Mutating a minibinder against a Desulfurobacteriaceae nitrilase

The target is nitrilase/cyanide hydratase and apolipoprotein N-acyltransferase from Desulfurobacteriaceae, possibly a single domain of it.

Target sequence: MEGNSLKKSFKAYAVQFETVTGKFERNYSRFLTFLNLCEKGSLVVIPEVFLTGFYYEDIESAARFSERIVSELLEFSKGLELTLVYTVIEKINNKFFNSVQVIDKGRLLLSRPKIKLFAPMDEDKYFVAGSEKDLKLVETSIGVIAPVICFELRFSEIFLELLKNGAEIFTVSAQWGKARKEHWKVLTSARAIETQRFLVASNGIGEMAGNSIIVDPWGRILSSAGESEGIISGRIDLSVIKQVERKLPMGR

Starting binder sequence: MNEELVKLFDEEAKKVKDAKELIRLYIKYRNKISSDTPDGREAIAELGDVLEKHMFIALEEEEKQKR

Co-folded model of the target and the binder:
Amino acid sequence: MEGNSLKKSFKAYAVQFETVTGKFERNYSRFLTFLNLCEKGSLVVIPEVFLTGFYYEDIESAARFSERIVSELLEFSKGLELTLVYTVIEKINNKFFNSVQVIDKGRLLLSRPKIKLFAPMDEDKYFVAGSEKDLKLVETSIGVIAPVICFELRFSEIFLELLKNGAEIFTVSAQWGKARKEHWKVLTSARAIETQRFLVASNGIGEMAGNSIIVDPWGRILSSAGESEGIISGRIDLSVIKQVERKLPMGR
Amino acid sequence: MNEELVKLFDEEAKKVKDAKELIRLYIKYRNKISSDTPDGREAIAELGDVLEKHMFIALEEEEKQKR
């Protein structure tokens, strides 16, 4: 934790807006209005495929747009001193991936493919799934971030593996549908409780359930959204992790 | 001083139509203000409020042109 040993408290944000599939520039422009609201030194968690949606009609164009915008996000992350977590459509060796990325103050520290693809949205037809070896977390200027992608939220073994490897803050970038809203609400809180770690979850709206949420290691809701567009924030104090572990030791 | 920087940013931002260029301009002015003092932190907050105003205007113009 060399780079972040002195930084114990910071703001976390979860952005909640509607990604309109195929409206790349509109989606990006809408996202940019939230970025300027975030404090220096903060974590910003952004919905799954926020730039393009699940745009399969011309997936190559989605990947090209995403690559260009990632370059701009690196610039803005550096200038605004933000840590950004999101997913994008990524093309690698003529294959397409739904990849979560972590940018920390102008540096792309992690990019990994979604490991659990969501068949009802045809992900398994258009994306290549990652494997267990792709499951990664990263040390950042604000702590050890373990990014999780939407459907992966359902798999407790993913969280437990990331916890074993030193996770302090789980992030969830999602496009989680309305029909399973109650599962989203329960699972996001449950993952924070069971791991005794922070969780910052960002979901879309429209056909998606909203209800973005920030949860602490005891399961307290630091902030939650309804189903409307907006940005929520909460203060993360990493020392709370040790306090909770002492309060209820789980033998880890 | 810091109040002048906020005013200058506001005046320059009026000439910028592109949301991305507005963010770049904001970063330029923000980098001239120290966050180590209460006065500096207040000025940075004001700078952010001014950016938000101009971002809203720029995005509204983009929506009209794409109609």

All structures and effects on binding described here come from computer prediction, not from laboratory measurement.

1. Do the binder mutations A19→P, K20→F and I23→F, all in helix 2, increase binding, decrease it or leave it unchanged? Predicted binding increases, and this variant becomes the incumbent, the best design so far. I23 lay against target L32 and F76, while F23 also reaches L35, N36 and L80, plausibly filling this largely hydrophobic patch better. F20 gives up lysine's salt bridge to target E72, but escapes the like charge of R68 and rests on E72, E75 and F76. P19 only grazes the target. Elsewhere, binder Y26 gains a hydrogen bond to the target's N36 backbone, and binder E62 loses one to target S29. The credit cannot be divided among the mutations.

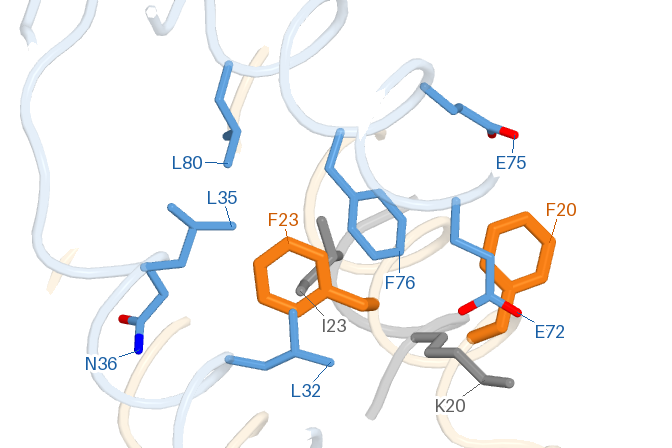
I23→F and K20→F beside target L32, L35, N36, E72, E75, F76 and L80, with old side chains gray, new ones orange and target residues blue. These views use one predicted model apiece and draw its polar contacts as dashes; the text follows the consensus of the predictions, so the two can differ.

2. Do M55→H, E62→Y and K66→R, in helix 3, give the target a stronger partner than the incumbent? No, a far weaker one is predicted, with no reliable placement on the target. M55 lay against target S29 and L32, E62 sat near the like-charged target E25, and K66 had no lasting contact. Replacing flexible, nonpolar methionine with a polar ring is a plausible cause.

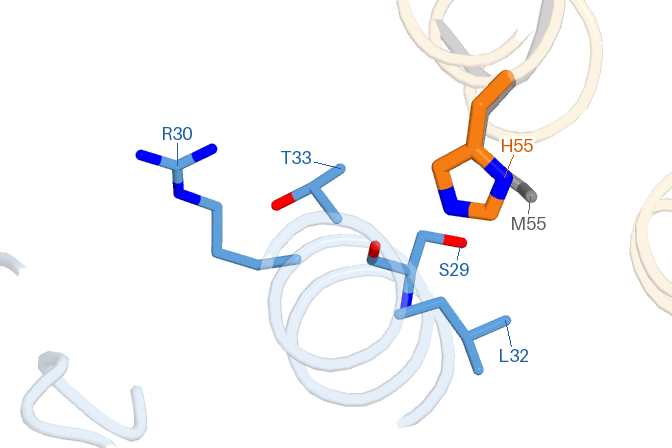
M55→H, overlaid on the earlier pose, with target S29, R30, L32 and T33.

3. How would you describe the impact of R24→N and E63→R? Strongly negative, most likely, since the model cannot settle on a complex. Binder R24, in helix 2, formed a salt bridge with target E75, and binder E63, in helix 3, formed one with target R26. Asparagine is short and neutral, while arginine at 63 would face another positive charge, so either change could be responsible.

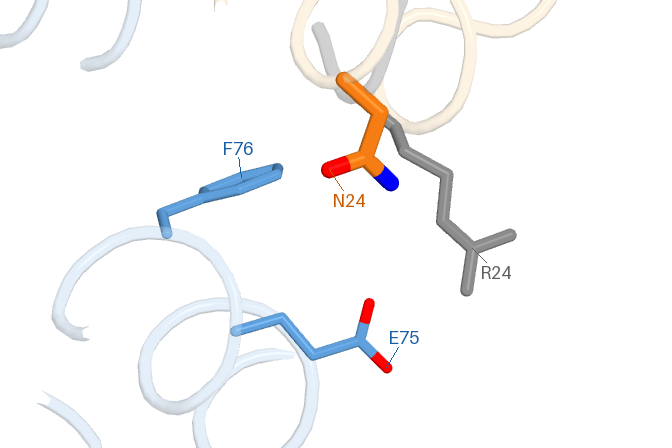
R24→N near target E75 and F76.

4. With L51→I and L59→A in helix 3, does binding rise, fall or hold? It is predicted to fall sharply, leaving no dependable pose. L51 leaned on target N36, and L59 on target E25 and R26. Alanine offers much less packing surface, and isoleucine, branched near the backbone, may fit where leucine did only awkwardly.

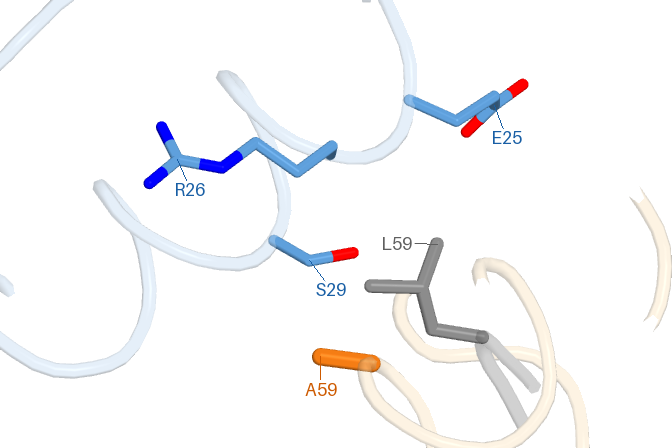
L59→A near target E25, R26 and S29.

5. Would F20→K and E21→D make a stronger partner? No, a weaker one, according to the model. K20 still touches target E72, but loses the ring's contacts with E75 and F76 and sits near the positive R68, without recovering its original salt bridge. Binder E52 also leaves target T33. Position 21 has no steady contact with either side chain, so the lost phenylalanine is the likelier explanation.

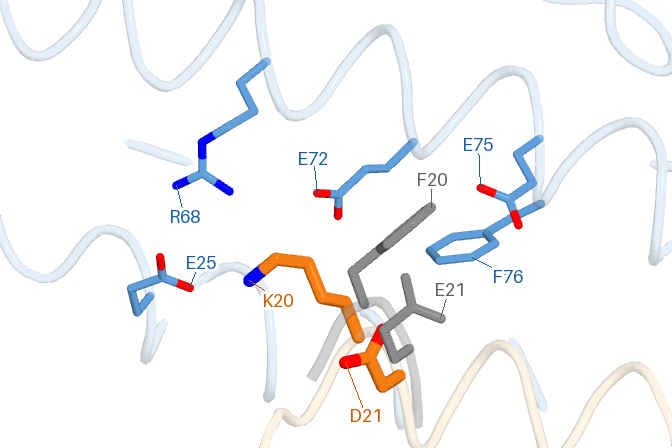
F20→K and E21→D with target E25, R68, E72, E75 and F76.

6. What impact do F23→T and K66→Y have? A negative one is predicted. T23 hydrogen-bonds to target N36 and still touches F76, but no longer reaches L32, L35 or L80. Y66 merely brushes target E25. A few contacts appear elsewhere, while binder R30 loses its hydrogen bond to the target's N36 backbone. The new polar contacts apparently do not repay the lost hydrophobic packing.

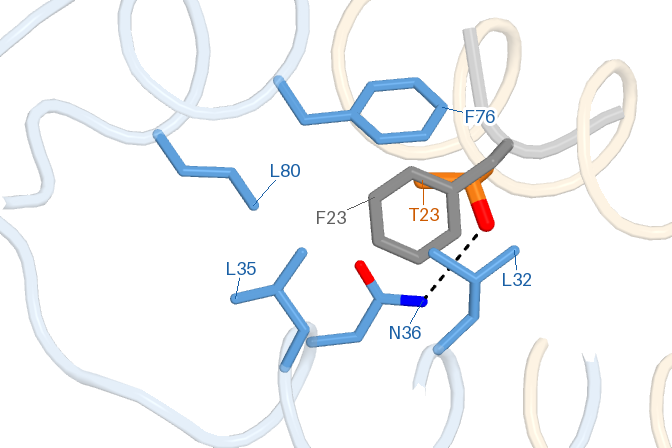
F23→T with target L32, L35, N36, F76 and L80.

7. Is binding increased, decreased or unchanged by F23→H and R30→E? It is greatly decreased in the prediction, which finds no trustworthy pose. Histidine puts a smaller, polar ring into the hydrophobic patch. Binder R30, in helix 2, hydrogen-bonded to the backbone of target N36 and C38 and lay against L80. Arginine can donate hydrogen bonds to backbone carbonyls, which a charged glutamate cannot do.

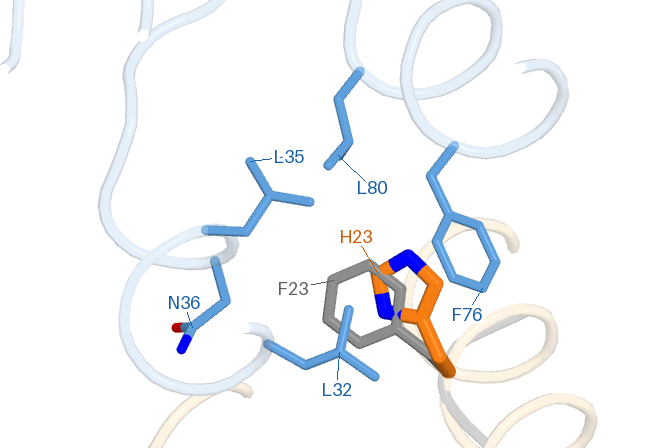
F23→H, overlaid on the earlier pose, with target L32, L35, N36, F76 and L80.

8. Could F20→S, F23→Y and R30→K give the target a stronger partner? No, the modelled partner is much weaker and has no settled position. Serine removes the ring lying on target E72, E75 and F76, and tyrosine brings a hydroxyl to the patch around L32 and L80. Lysine keeps the charge of binder R30 but lacks its broad, forked hydrogen-bonding tip. Any of these could contribute.

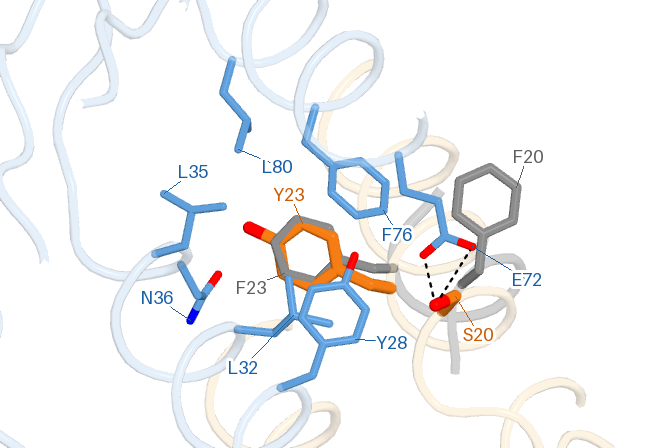
F23→Y and F20→S with target Y28, L32, L35, N36, E72, F76 and L80.

9. How would you rate the impact of I27→V, R30→K and K66→L? Severely negative, most likely, as no convincing complex emerges. Binder I27, in helix 2, covered target F76, G79 and L80, and valine is a carbon shorter. K66 had no steady contact to lose. With both phenylalanines intact, suspicion falls on reduced packing at 27 or disrupted backbone hydrogen bonds at 30.

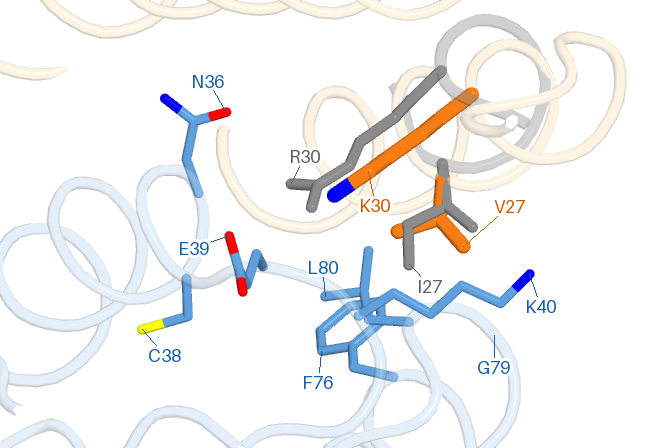
R30→K and I27→V with target N36, C38, E39, K40, F76, G79 and L80.

10. Do F20→H, R30→Q and G48→N raise binding, lower it or leave it alone? They are predicted to lower it greatly, and the pose becomes uncertain. Histidine offers target F76 a less hydrophobic ring, and glutamine may be too short to reach the target backbone at N36 and C38. G48, in helix 3, only skimmed target N36, but a side chain there might crowd it.

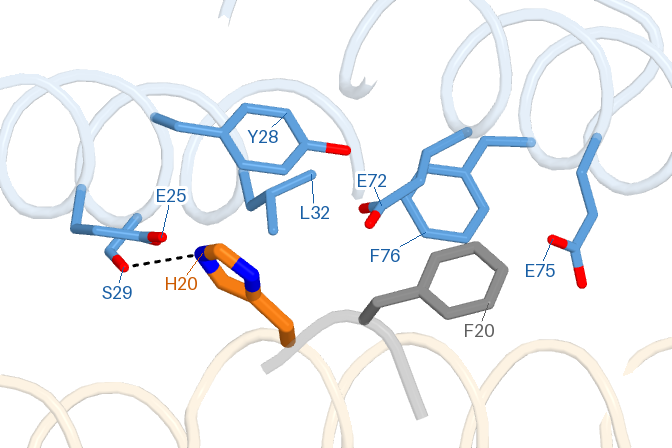
F20→H with target E25, Y28, S29, L32, E72, E75 and F76.

11. Does the target get a stronger partner from F20→W, R24→L and L59→F? No, a much weaker one is expected, with no credible docking. Leucine cannot keep the salt bridge to target E75. The larger rings may not fit where F20 met target E72, E75 and F76 or where L59 met E25 and R26. Added hydrophobic bulk seems no guarantee of better packing.

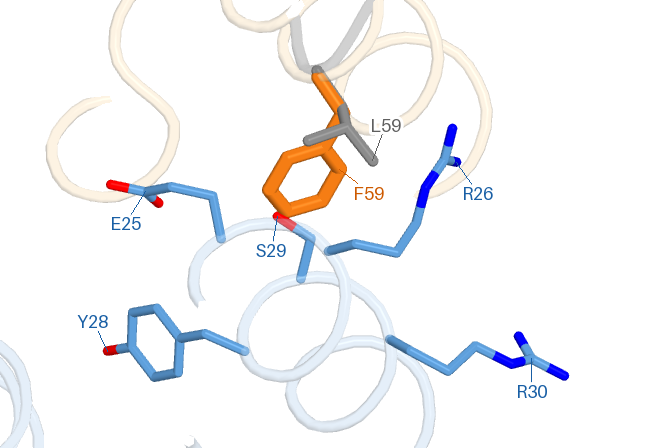
L59→F, overlaid on the earlier pose, with target E25, R26, Y28, S29 and R30.

12. What is the impact of E52→V and E62→V in helix 3? Positive, the model predicts, and both mutations pass into the new incumbent. V52 rests on target T33 as E52 did, but its nonpolar side chain may suit threonine's methyl group better. E62 sat close to target E25, whereas V62 has no regular contact, so a repulsion has probably been relieved. Either or both may explain the gain.

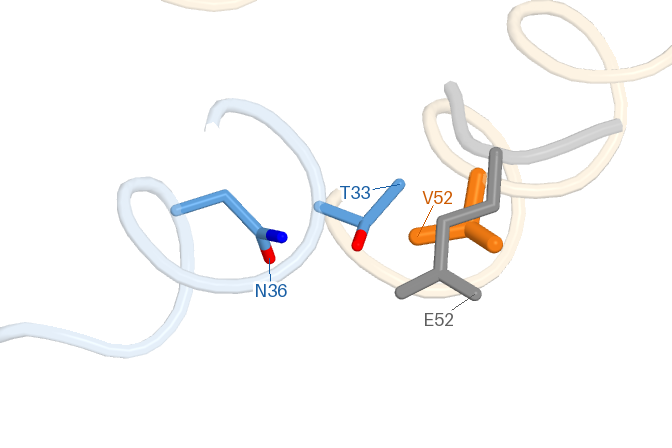
E52→V near target T33 and N36.

13. Does binding go up, go down or stay level with D49→K and L51→Y? Computed binding goes far down, and the binder has no assured placement. D49, in helix 3, made no steady target contact, while L51 lay against target N36. Tyrosine may be too large there. Together with step 4, this hints that leucine's shape matters, although neither step changes it alone.

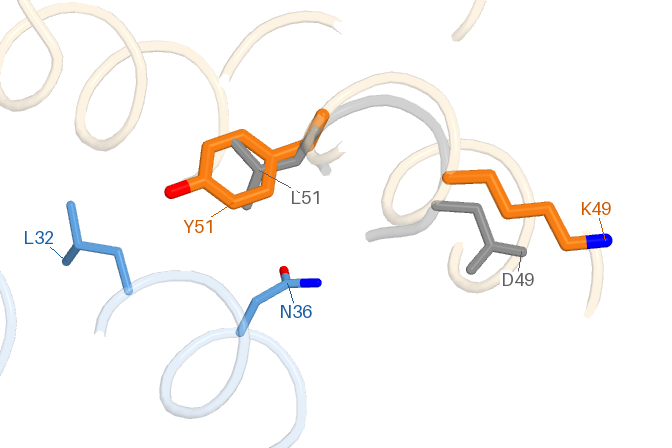
L51→Y and D49→K near target L32 and N36.

14. Might R24→K and I27→D produce a stronger partner? No, the prediction is a far weaker one, without a reliable pose. Lysine could in principle still pair with target E75. Aspartate, however, would press a charge against target F76, G79 and L80, where isoleucine gave nonpolar cover, making it the more likely cause.

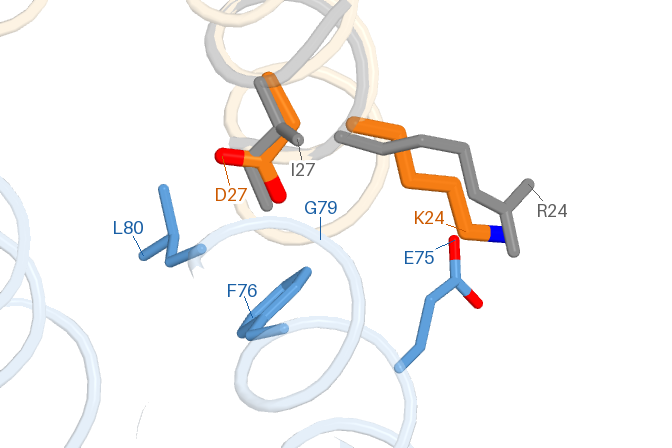
I27→D and R24→K, overlaid on the earlier pose, with target E75, F76, G79 and L80.

15. How would you describe the effect of F23→W, R30→K and F56→Y? Very negative, most likely, with no well-defined complex. Tryptophan may overfill the space among target L32, L35, F76 and L80, and lysine again replaces the arginine that bonded to the target backbone. F56, in helix 3, made only glancing contact with the target's R30, so the contacts say little about its role.

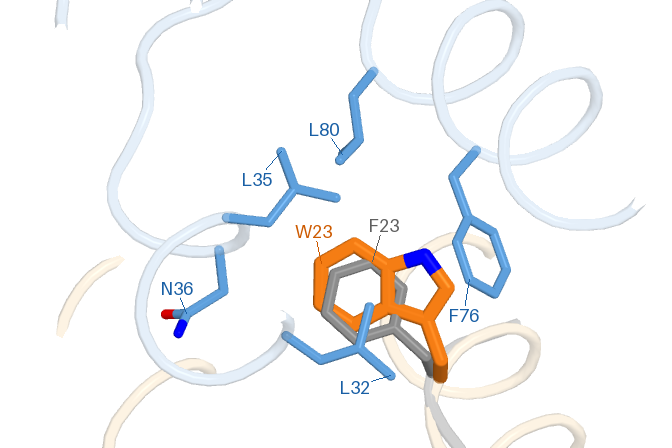
F23→W, overlaid on the earlier pose, with target L32, L35, N36, F76 and L80.

16. Is binding increased, decreased or unchanged after F20→K and V52→E? Predicted binding is greatly decreased, although the binder still docks. As in step 5, K20 touches target E72, lies near the like-charged R68 and loses E75 and F76. E52 fails to hold the contact that valine made with target T33. Binder P19 now settles on target S29, apparently too little to compensate.

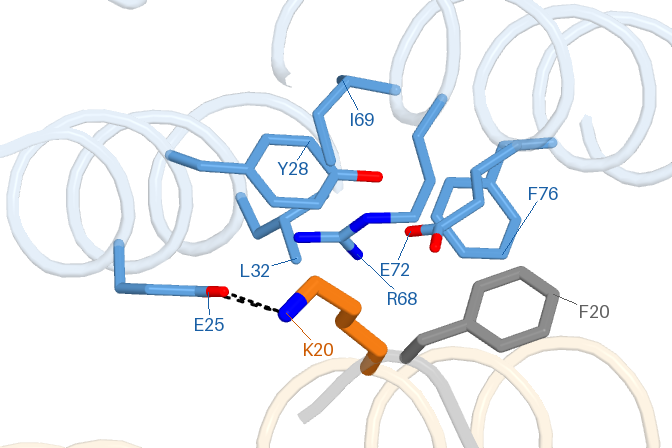
F20→K with target E25, Y28, L32, R68, I69, E72 and F76.

17. Would F23→Y and Y26→L give a stronger partner than the incumbent? No, a far weaker one is computed, and its position is unresolved. Binder Y26, in helix 2, lay against target N36 and hydrogen-bonded to its backbone, a bond that leucine's side chain cannot make. Y23 again adds a hydroxyl to a mostly nonpolar site, and the two effects cannot be separated.

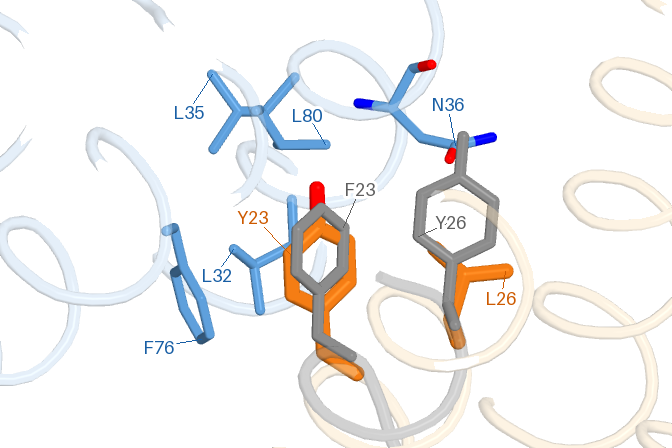
F23→Y and Y26→L with target L32, L35, N36, F76 and L80.

18. How would you describe the impact of A45→K and K66→E in helix 3? Positive, according to the prediction, so both mutations are kept. K66 only brushed target E25, whereas E66 lies against K23, in a target loop, and forms a salt bridge with it. That new charge pair is the likelier source of the gain, since position 45 has no steady contact before or after, though an indirect contribution remains possible.

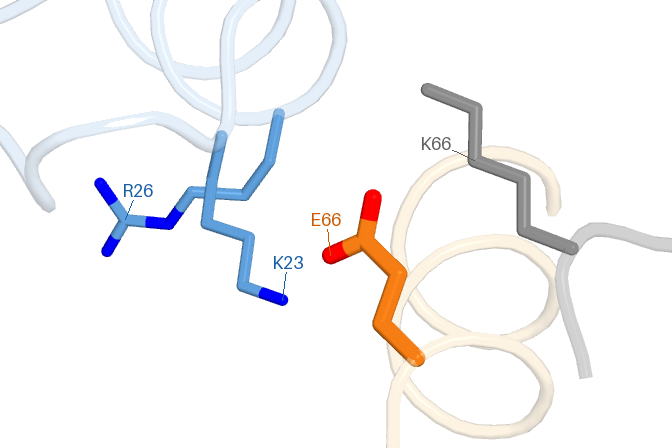
K66→E near target K23 and R26, with the old binder overlaid on the new pose.

The best design overall is the one from step 18, carrying A19→P, K20→F, I23→F, A45→K, E52→V, E62→V and K66→E. It is predicted to bind far better than the starting design, and its interface is modelled with confidence.

Final binder sequence: MNEELVKLFDEEAKKVKDPFELFRLYIKYRNKISSDTPDGREAIKELGDVLVKHMFIALEEVEKQER

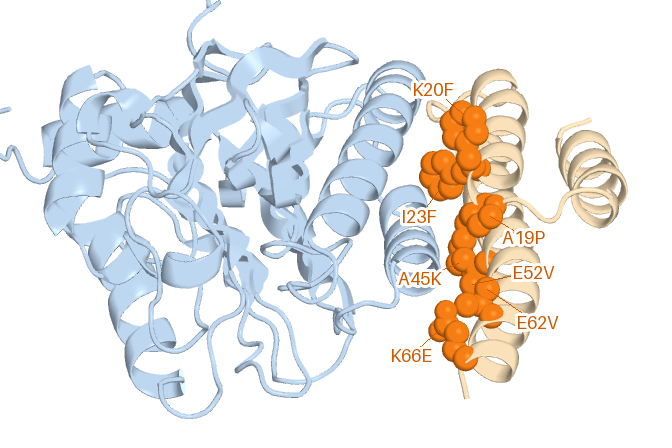
The final complex, with the target pale blue, the binder pale orange and side chains that differ from the start as orange spheres.

The predictions favor a binder whose helix 2 covers the target's helical patch of L32, L35, F76 and L80 with well-fitted nonpolar side chains: phenylalanine at binder positions 20 and 23, and isoleucine at 27. Beside these, they favor binder Y26 and R30 for hydrogen bonds to the target backbone around N36 and C38, with binder N31 bonding to the backbone of target G79. On helix 3, they favor the moderately sized nonpolar L51, V52, M55 and L59 against target N36, T33, L32 and R26. Complementary charges complete the interface, with binder R24 facing target E75, binder E63 facing target R26 and binder E66 facing target K23.

The predictions argue against polar or larger replacements for either phenylalanine, a charge at binder position 27, replacing binder R30 even with lysine, and like charges near target E25, R26 or R68. Because every step changes several residues together, these preferences remain inferences from combined mutations.